# Design review: a nanobody against an anti-sigma factor antagonist

Target, an anti-sigma factor antagonist from Pseudomonadota: MDIQLRDANGATIVAVAGKLDALTAADYEKAMKALFADGKTRCVVDFSELTYISSAGLRVLLAAAKQNKAAGGRTVFAGVKGNVLSVIEMTGFTSILSLHDTVDAALGAM

Starting nanobody (VHH): DVQLVESGGGLVQPGGSLRLSCAASESIISTNTMAWYRQGPGEQRELVAVILTSGKTIYADSVKGRFTISRDNAKNMVYLLMSNLRPEDTAVYYCNRIRREPWGQGTQVTVSS

Predicted structure:
Amino acid sequence: MDIQLRDANGATIVAVAGKLDALTAADYEKAMKALFADGKTRCVVDFSELTYISSAGLRVLLAAAKQNKAAGGRTVFAGVKGNVLSVIEMTGFTSILSLHDTVDAALGAM
Amino acid sequence: DVQLVESGGGLVQPGGSLRLSCAASESIISTNTMAWYRQGPGEQRELVAVILTSGKTIYADSVKGRFTISRDNAKNMVYLLMSNLRPEDTAVYYCNRIRREPWGQGTQVTVSS
């Protein structure tokens, strides 16, 4: 799992590549907590290069988003596709997560 | 309080390389998320690279593939290896835990085109 950061229009784009599973979930959670502590609380999480998500990965994804919202921030998601989208749809979390087709669309919704 | 001393900056031509070092007065490197920040003229301090306690690294897109953060827990040191430097990398570089006071004096990196 690889994470890159860039700033756009007062938001932080968090590009995640590879797999978000039991082996990588803790790193995702720690990374997001560090970004929130750095004041990067307007986040677009870009999953366009994410190829897999497990139940452990989904749990930390939801926990981090909830933590940010409780602190007054906002987390939206972009580029969710393929099997990752199917998992999110099957679990019913499409109504909880703010999903957008592209990073640009997600930035517009901030 | 923890004291942080940055070093290794200097004047370098575009495309050059530098290795920055950060010494901590206490044994904190292995137990904390550590980061390098930079501050250009008239700008706010911005996050450049992060190393988690697990060893996972995270980079700003502007430096990905050119900069490498690392640590040596035995020496209580954090490093930033910078390669293929560009004029826009000119800044004072700081190491710290995530936005904790106090900050060190930083080390000046100047990339002259």
């Amino acid at each position: 799992m690889d994470i890159q950061l860039r700033d756009a229009n007062g938001a932080t784009i968090v590009a995640v590549a590879g797999k978000l599973d039991a082996l990588t979930a803790a790193d995702y959670e720690k990374a997001m907590k560090a970004l929130f502590a750095d004041g990067k609380t307007r986040c677009v999480v870009d999953f366009s290069e994410l190829t897999y998500i497990s139940s452990a990965g989904l749990r930390v994804l939801l926990a981090a988003a909830k933590q940010n919202k409780a602190a007054g921030g906002r987390t939206v998601f972009a580029g969710v596709k393929g099997n990752v989208l199917s998992v999110i749809e099957m679990t019913g979390f499409t109504s909880i997560l703010s999903l957008h087709d592209t990073v640009d669309a997600a930035l517009g919704a901030m | 309080d923890v004291q942080l001393v940055e070093s290794g900056g200097g004047l370098v031509q575009p495309g050059g390389s530098l290795r920055l070092s950060c010494a901590a007065s206490e044994s904190i490197i292995s137990t904390n998320t550590m980061a390098w920040y930079r501050q250009g003229p008239g700008e706010q301090r911005e996050l450049v690279a992060v190393i988690l306690t697990s060893g996972k690294t995270i980079y700003a897109d502007s430096v990905k593939g050119r900069f490498t953060i690392s640590r040596d827990n035995a020496k209580n040191m954090v490093y930033l290896l910078m390669s293929n430097l560009r004029p826009e990398d000119t800044a004072v570089y700081y190491c710290n835990r995530i936005r904790r006071e106090p900050w060190g004096q930083g080390t000046q990196v100047t990339v002259s085109s």

The site on the target combines an N-terminal strand (I3 to R6), a helical face (D27, K30, A31, A34, L35, A37 and D38) and the loop residues M1 and K40. The starting binder's CDR2 pairs with the strand and reaches across to the helix, while CDR3 and framework Y37 meet target D38.

Numbering is sequential along each chain and follows no antibody scheme. Below, target residues are labelled as such, and all others are the binder's. Structures and binding changes alike are computed predictions, unconfirmed by measurement.

## CDR3 and the strand-pairing edge of CDR2

The model suggests that R99H leaves affinity far lower than in the starting design, which remains the reference, the best design so far. In CDR3, R99 rests against target D38, forms a salt bridge with it and hydrogen bonds to its backbone. With histidine, no reliable binding pose emerges. Shorter and mostly neutral, histidine likely supplies neither the reach nor the charge that this aspartate favors.

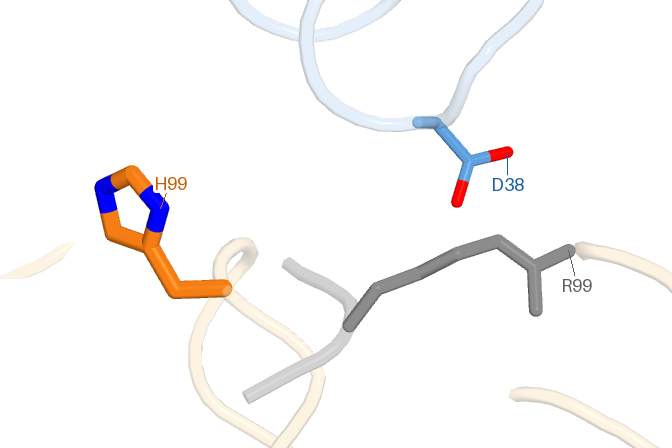
R99H is overlaid on the earlier pose beside target D38, with the old side chain gray, the new one orange and the target blue. The close-ups each come from a single predicted structure, whose polar contacts are dashed; the description keeps to bonds found in a majority of the models.

For the variant with I29L and Y59W, predicted affinity improves, and it becomes the reference. Position 29 in CDR1 makes no steady target contact with either side chain. Position 59 in CDR2 keeps its backbone hydrogen bond to target L5, and framework K64 gains a hydrogen bond to target Q4. That bond may help, but the substituted residues' own contacts do not explain the gain, and neither can be credited alone.

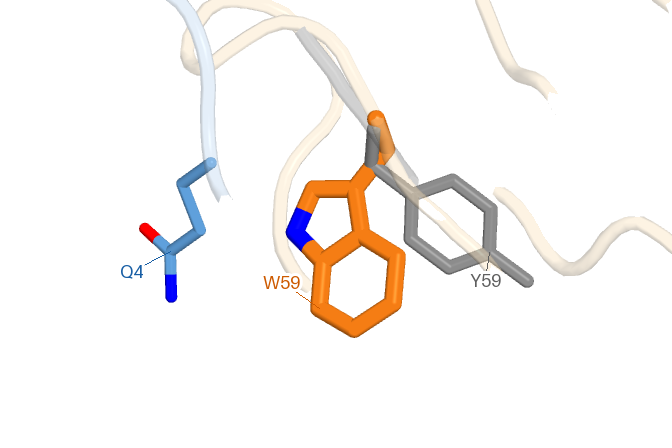
Y59W is shown with target Q4.

T53W with R99Y is evaluated for its effect on binding, and the computed call is strongly unfavorable, so neither is kept. In the reference, T53 of CDR2 hydrogen bonds to target K30 and R99 pairs with target D38. The variant cannot be placed with confidence. Tyrosine cannot form a salt bridge, which is a plausible cause, although the bulk of tryptophan may also matter.

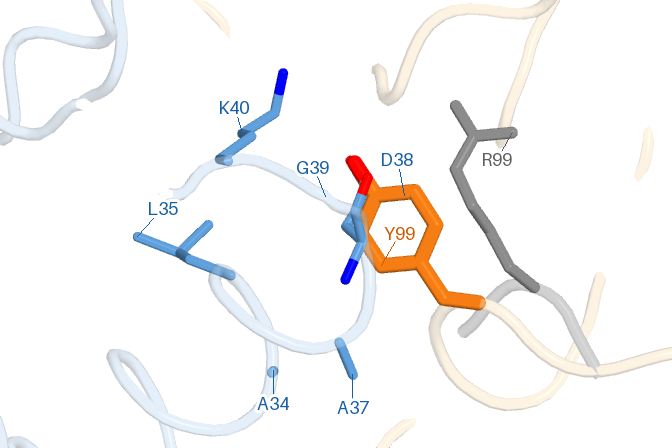
R99Y is overlaid on the earlier pose among target A34, L35 and A37 to K40.

K56F probably improves binding greatly, according to the model, and is carried forward. In the reference, this CDR2 lysine lies against target D27 alone, whereas phenylalanine also reaches target M1 and I3. W59 adds a backbone hydrogen bond with target I3, while the bonds from T53 to target K30 and from K64 to target Q4 disappear. The ring appears to cover a nonpolar patch and help extend the strand pairing, which would outweigh those polar contacts.

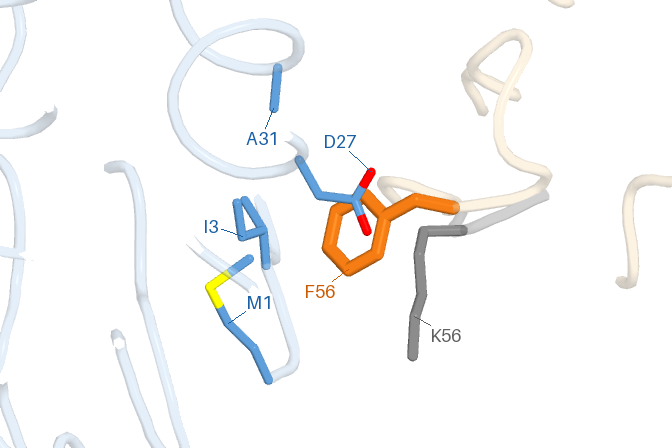
K56F is shown with target M1, I3, D27 and A31.

## The helical face and the groove beside the strand

F56N with I98H is expected to weaken binding sharply, and the reference stands. F56 covers target M1, I3 and D27, while I98 in CDR3 sits against target A37 and D38. With both replaced, the model finds no convincing complex. Each substitution puts a polar group where a hydrocarbon side chain was packed, so either could be responsible.

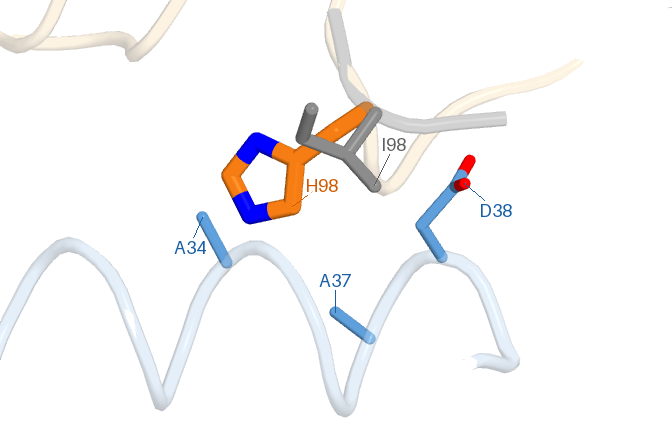
I98H is overlaid on the earlier pose beside target A34, A37 and D38.

If the reference is edited by L52R and T53D, it is predicted to bind far less strongly, so both are dropped. L52 in CDR2 lies across target D27, K30 and A31, while T53 now has no steady partner. The variant's pose is uncertain. Arginine would bring a long, charged side chain into a close-packed spot beside target K30, though its effect cannot be separated from the aspartate's.

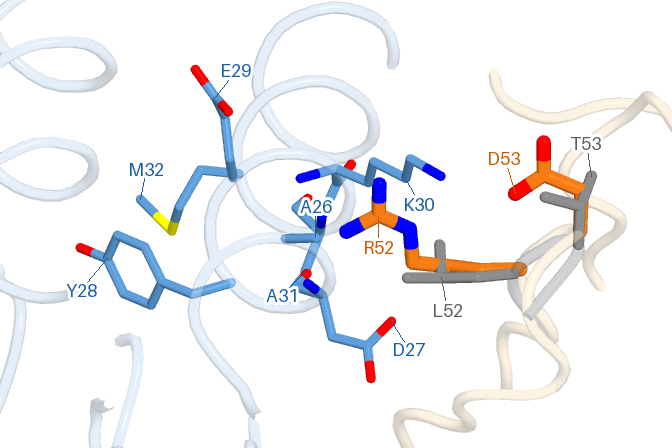
L52R and T53D are overlaid on the earlier pose along target A26 to M32.

The model suggests that I58L with I98Y leaves affinity far below that of the reference, which is retained. I58 in CDR2 fits between strand and helix, touching target I3, L5 and A31, and I98 meets target A37 and D38. No dependable pose remains. Leucine moves the side chain's branch point and tyrosine adds bulk, so a poorer fit is plausible at either position.

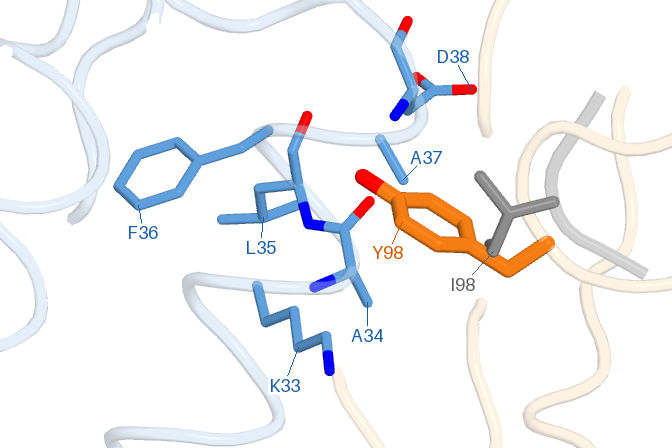
I98Y is overlaid on the earlier pose along target K33 to D38.

For the variant with L52F and T53I, predicted affinity declines steeply, and it is set aside. Its placement is too uncertain to show what replaces the contacts of L52 with target D27, K30 and A31. Both substitutions are nonpolar, so hydrophobicity alone seems insufficient here. The ring may be too large, or isoleucine may be poorly suited to position 53.

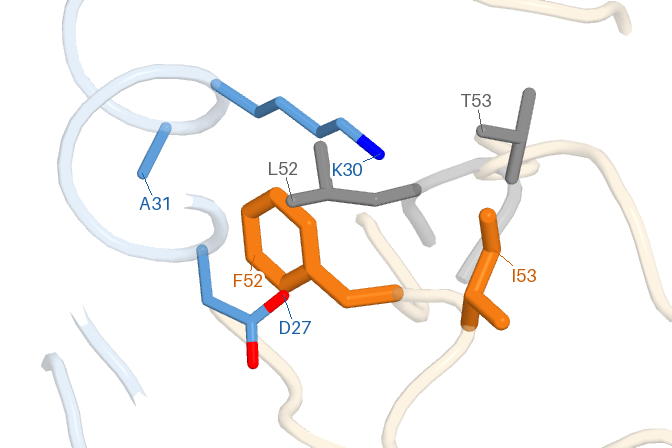
L52F and T53I are shown with target D27, K30 and A31.

The computed call on binding for S54D with F56L is strongly unfavorable, leaving the reference unchanged. S54 in CDR2 hydrogen bonds to target D27, next to where F56 covers target M1 and I3. The variant yields no trustworthy pose. An aspartate would likely repel target D27, and leucine offers less surface than the ring, but their shares of the loss are unknown.

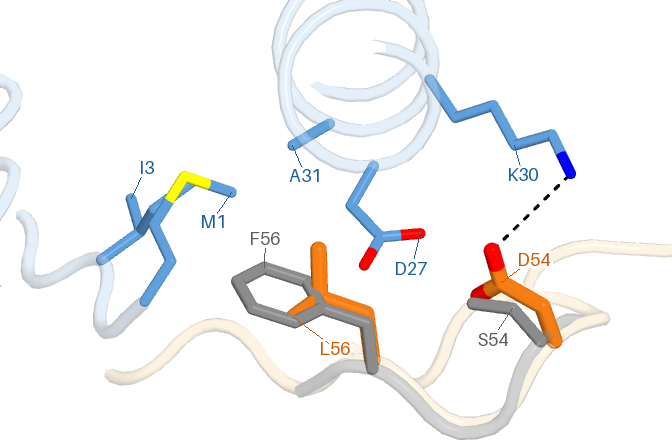
S54D and F56L are shown with target M1, I3, D27, K30 and A31.

I98Y on its own probably impairs binding severely, as modelled, and is not adopted. Isoleucine packs against target A37 and D38, whereas tyrosine leaves the complex unresolved. A long, hydroxyl-tipped ring presumably fits badly against this part of the helix. This substitution could account for the earlier loss with I58L, so that variant says little about leucine at 58.

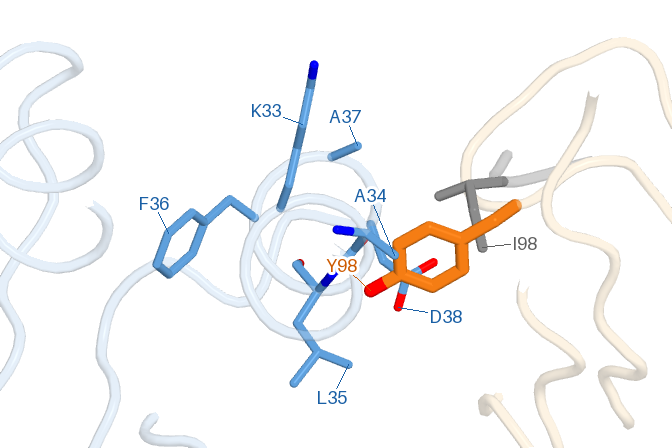
I98Y is overlaid on the earlier pose beside target K33 to D38.

T57L with I58P is expected to weaken binding greatly, and both are discarded. T57 only grazes target I3, but I58 is seated against target I3, L5 and A31. No credible pose is found for the variant. Proline restricts the backbone and lacks an amide hydrogen, so it may distort CDR2 just where W59 pairs with the target strand. A contribution from T57L cannot be excluded.

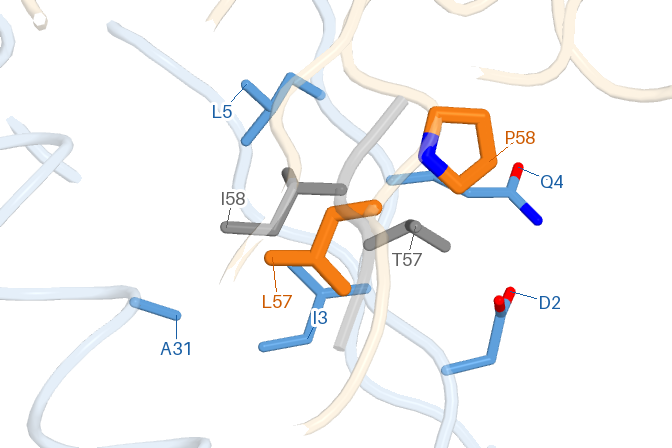
T57L and I58P are overlaid on the earlier pose with target D2 to L5 and A31.

With I58V and R99T, the binder is predicted to hold the target far less strongly, and the reference stays. The model cannot settle on a binding mode. Valine shortens the side chain facing target I3, L5 and A31, and threonine removes the charge paired with target D38. The result fits a need for arginine at 99, although valine may add to the loss.

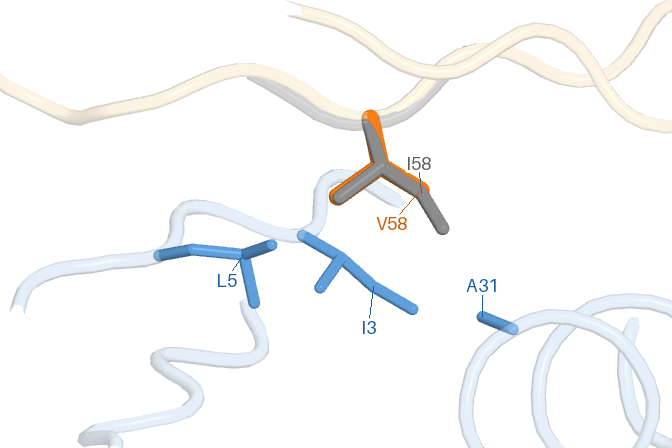
I58V is shown with target I3, L5 and A31.

The model suggests that L52F with I58L leaves affinity much lower than before, so neither goes forward. L52 and I58 both touch target A31, with L52 extending along the helix and I58 toward the strand. The variant has no well-defined pose. Since both positions stay hydrophobic, shape appears to matter at one or both.

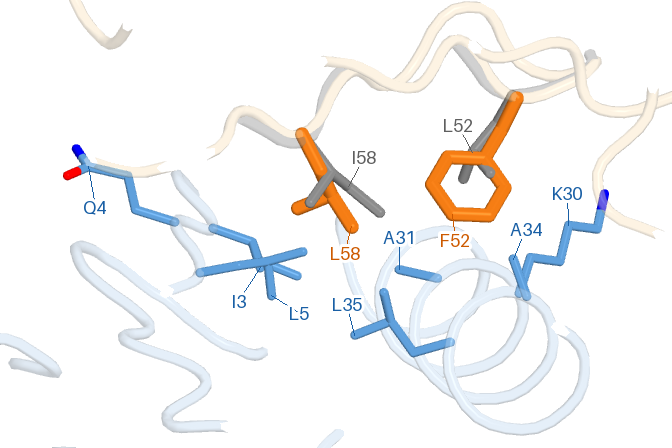
L52F and I58L are overlaid on the earlier pose with target I3 to L5, K30, A31, A34 and L35.

## The rim of the site and the nonpolar contacts

For the variant with W59Y and I98G, predicted affinity falls sharply, and the reference holds. W59 bonds to target I3 and L5 through its backbone, and I98 leans on target A37 and D38. The new contacts cannot be assigned reliably. Tyrosine at 59 supports strand pairing in the starting design, so suspicion falls more on glycine, which removes the packing side chain and may loosen CDR3.

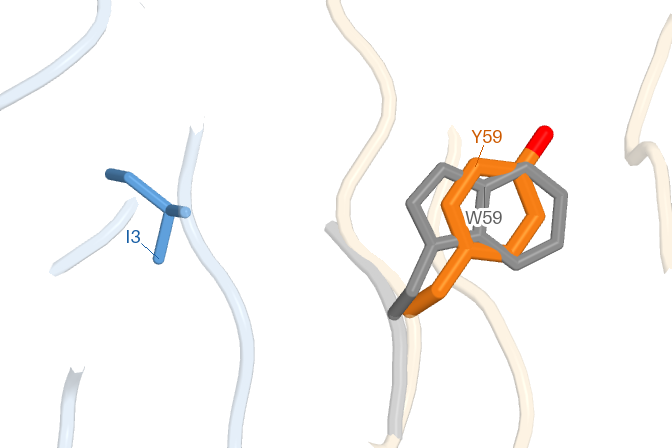
W59Y is overlaid on the earlier pose beside target I3.

T33A with T53E is evaluated for binding, and the computed call is favorable, making this variant the reference. In CDR1, T33 brushes target A34, while alanine makes no steady contact. E53 lightly touches target K30, where threonine had no stable partner, and I98 regains the contact with target A34 seen in the starting design. Glutamate may attract the lysine, and alanine may leave room for I98, but neither effect is isolated.

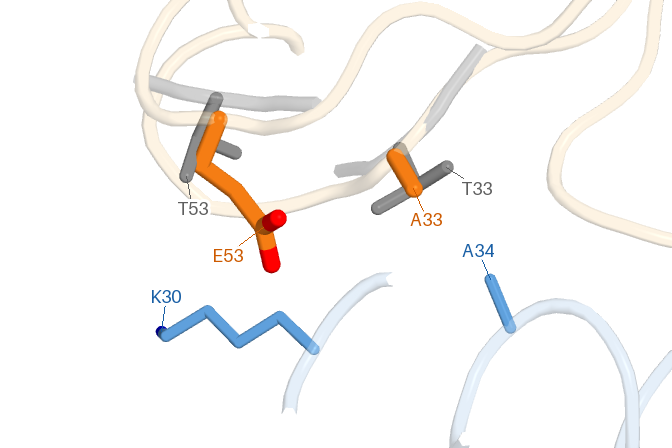
T33A and T53E are shown with target K30 and A34.

F56K with I58V probably impairs binding severely, by the model's estimate, and is not kept. K56 still meets target D27 but loses target M1 and I3. V58 keeps target I3 and L5 but no longer reaches target A31. Both changes thin the nonpolar packing between strand and helix, and the loss at 56 mirrors the earlier gain from K56F.

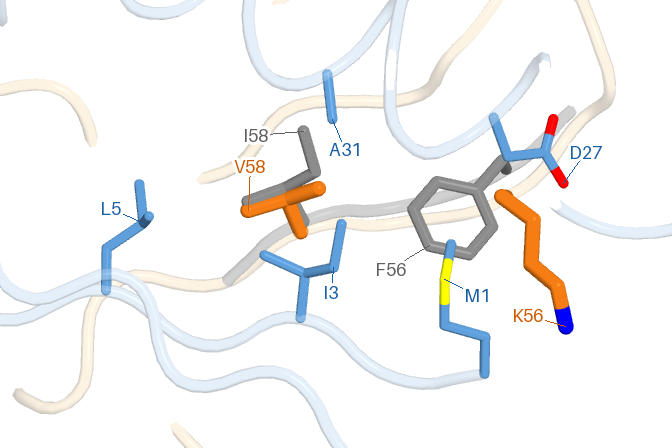
F56K and I58V are shown with target M1, I3, L5, D27 and A31.

F56G with I98G is expected to weaken binding greatly, and the reference is unchanged. Glycine removes both the ring covering target M1, I3 and D27 and the side chain lying on target A34, A37 and D38. No secure pose results, plausibly because packing is stripped from both ends of the site while the loops become more flexible.

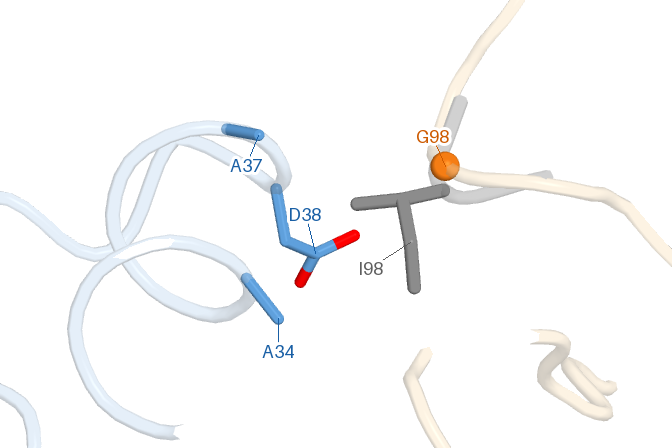
I98G is overlaid on the earlier pose beside target A34, A37 and D38.

## The interface as a whole

The best design carries I29L, T33A, T53E, K56F and Y59W. It is predicted to bind far better than the starting nanobody, and its interface is modelled with confidence.

Final sequence: DVQLVESGGGLVQPGGSLRLSCAASESILSTNAMAWYRQGPGEQRELVAVILESGFTIWADSVKGRFTISRDNAKNMVYLLMSNLRPEDTAVYYCNRIRREPWGQGTQVTVSS

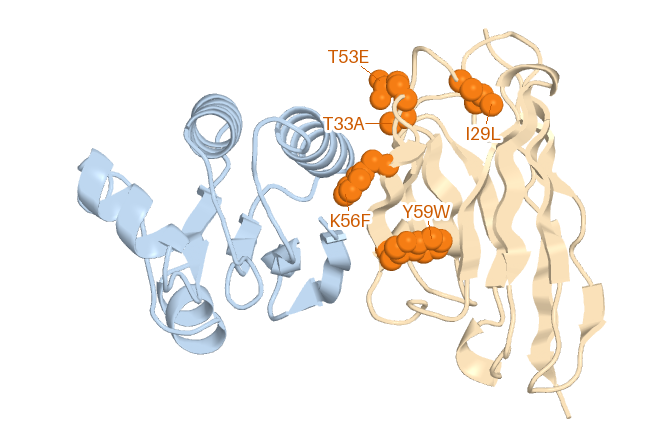
The final complex shows the target in pale blue and the binder in pale orange, with side chains that differ from the start as orange spheres.

The predictions favor a closely fitted nonpolar surface on CDR2. An aromatic ring at 56, covering target M1 and I3, has the clearest support. Leucine at 52 and isoleucine at 58 are worth keeping around target A31, as is a small hydrogen bond donor at 54 for target D27, though these positions are only tested in paired substitutions. The backbones of W59 and D61 should stay free to pair with the target strand.

At the other end of the site, the predictions favor isoleucine at 98 against the helix and arginine at 99 for target D38, which framework Y37 and L47 also contact. Positions 29, 33, 53 and 59 allow some change, with glutamate at 53 favored together with alanine at 33. The models argue against replacing R99 or putting tyrosine at 98. With less certainty about the individual cause, they also disfavor polar or smaller residues at 56 and 98, extra bulk at 52, an acid at 54 and any reshaping of I58.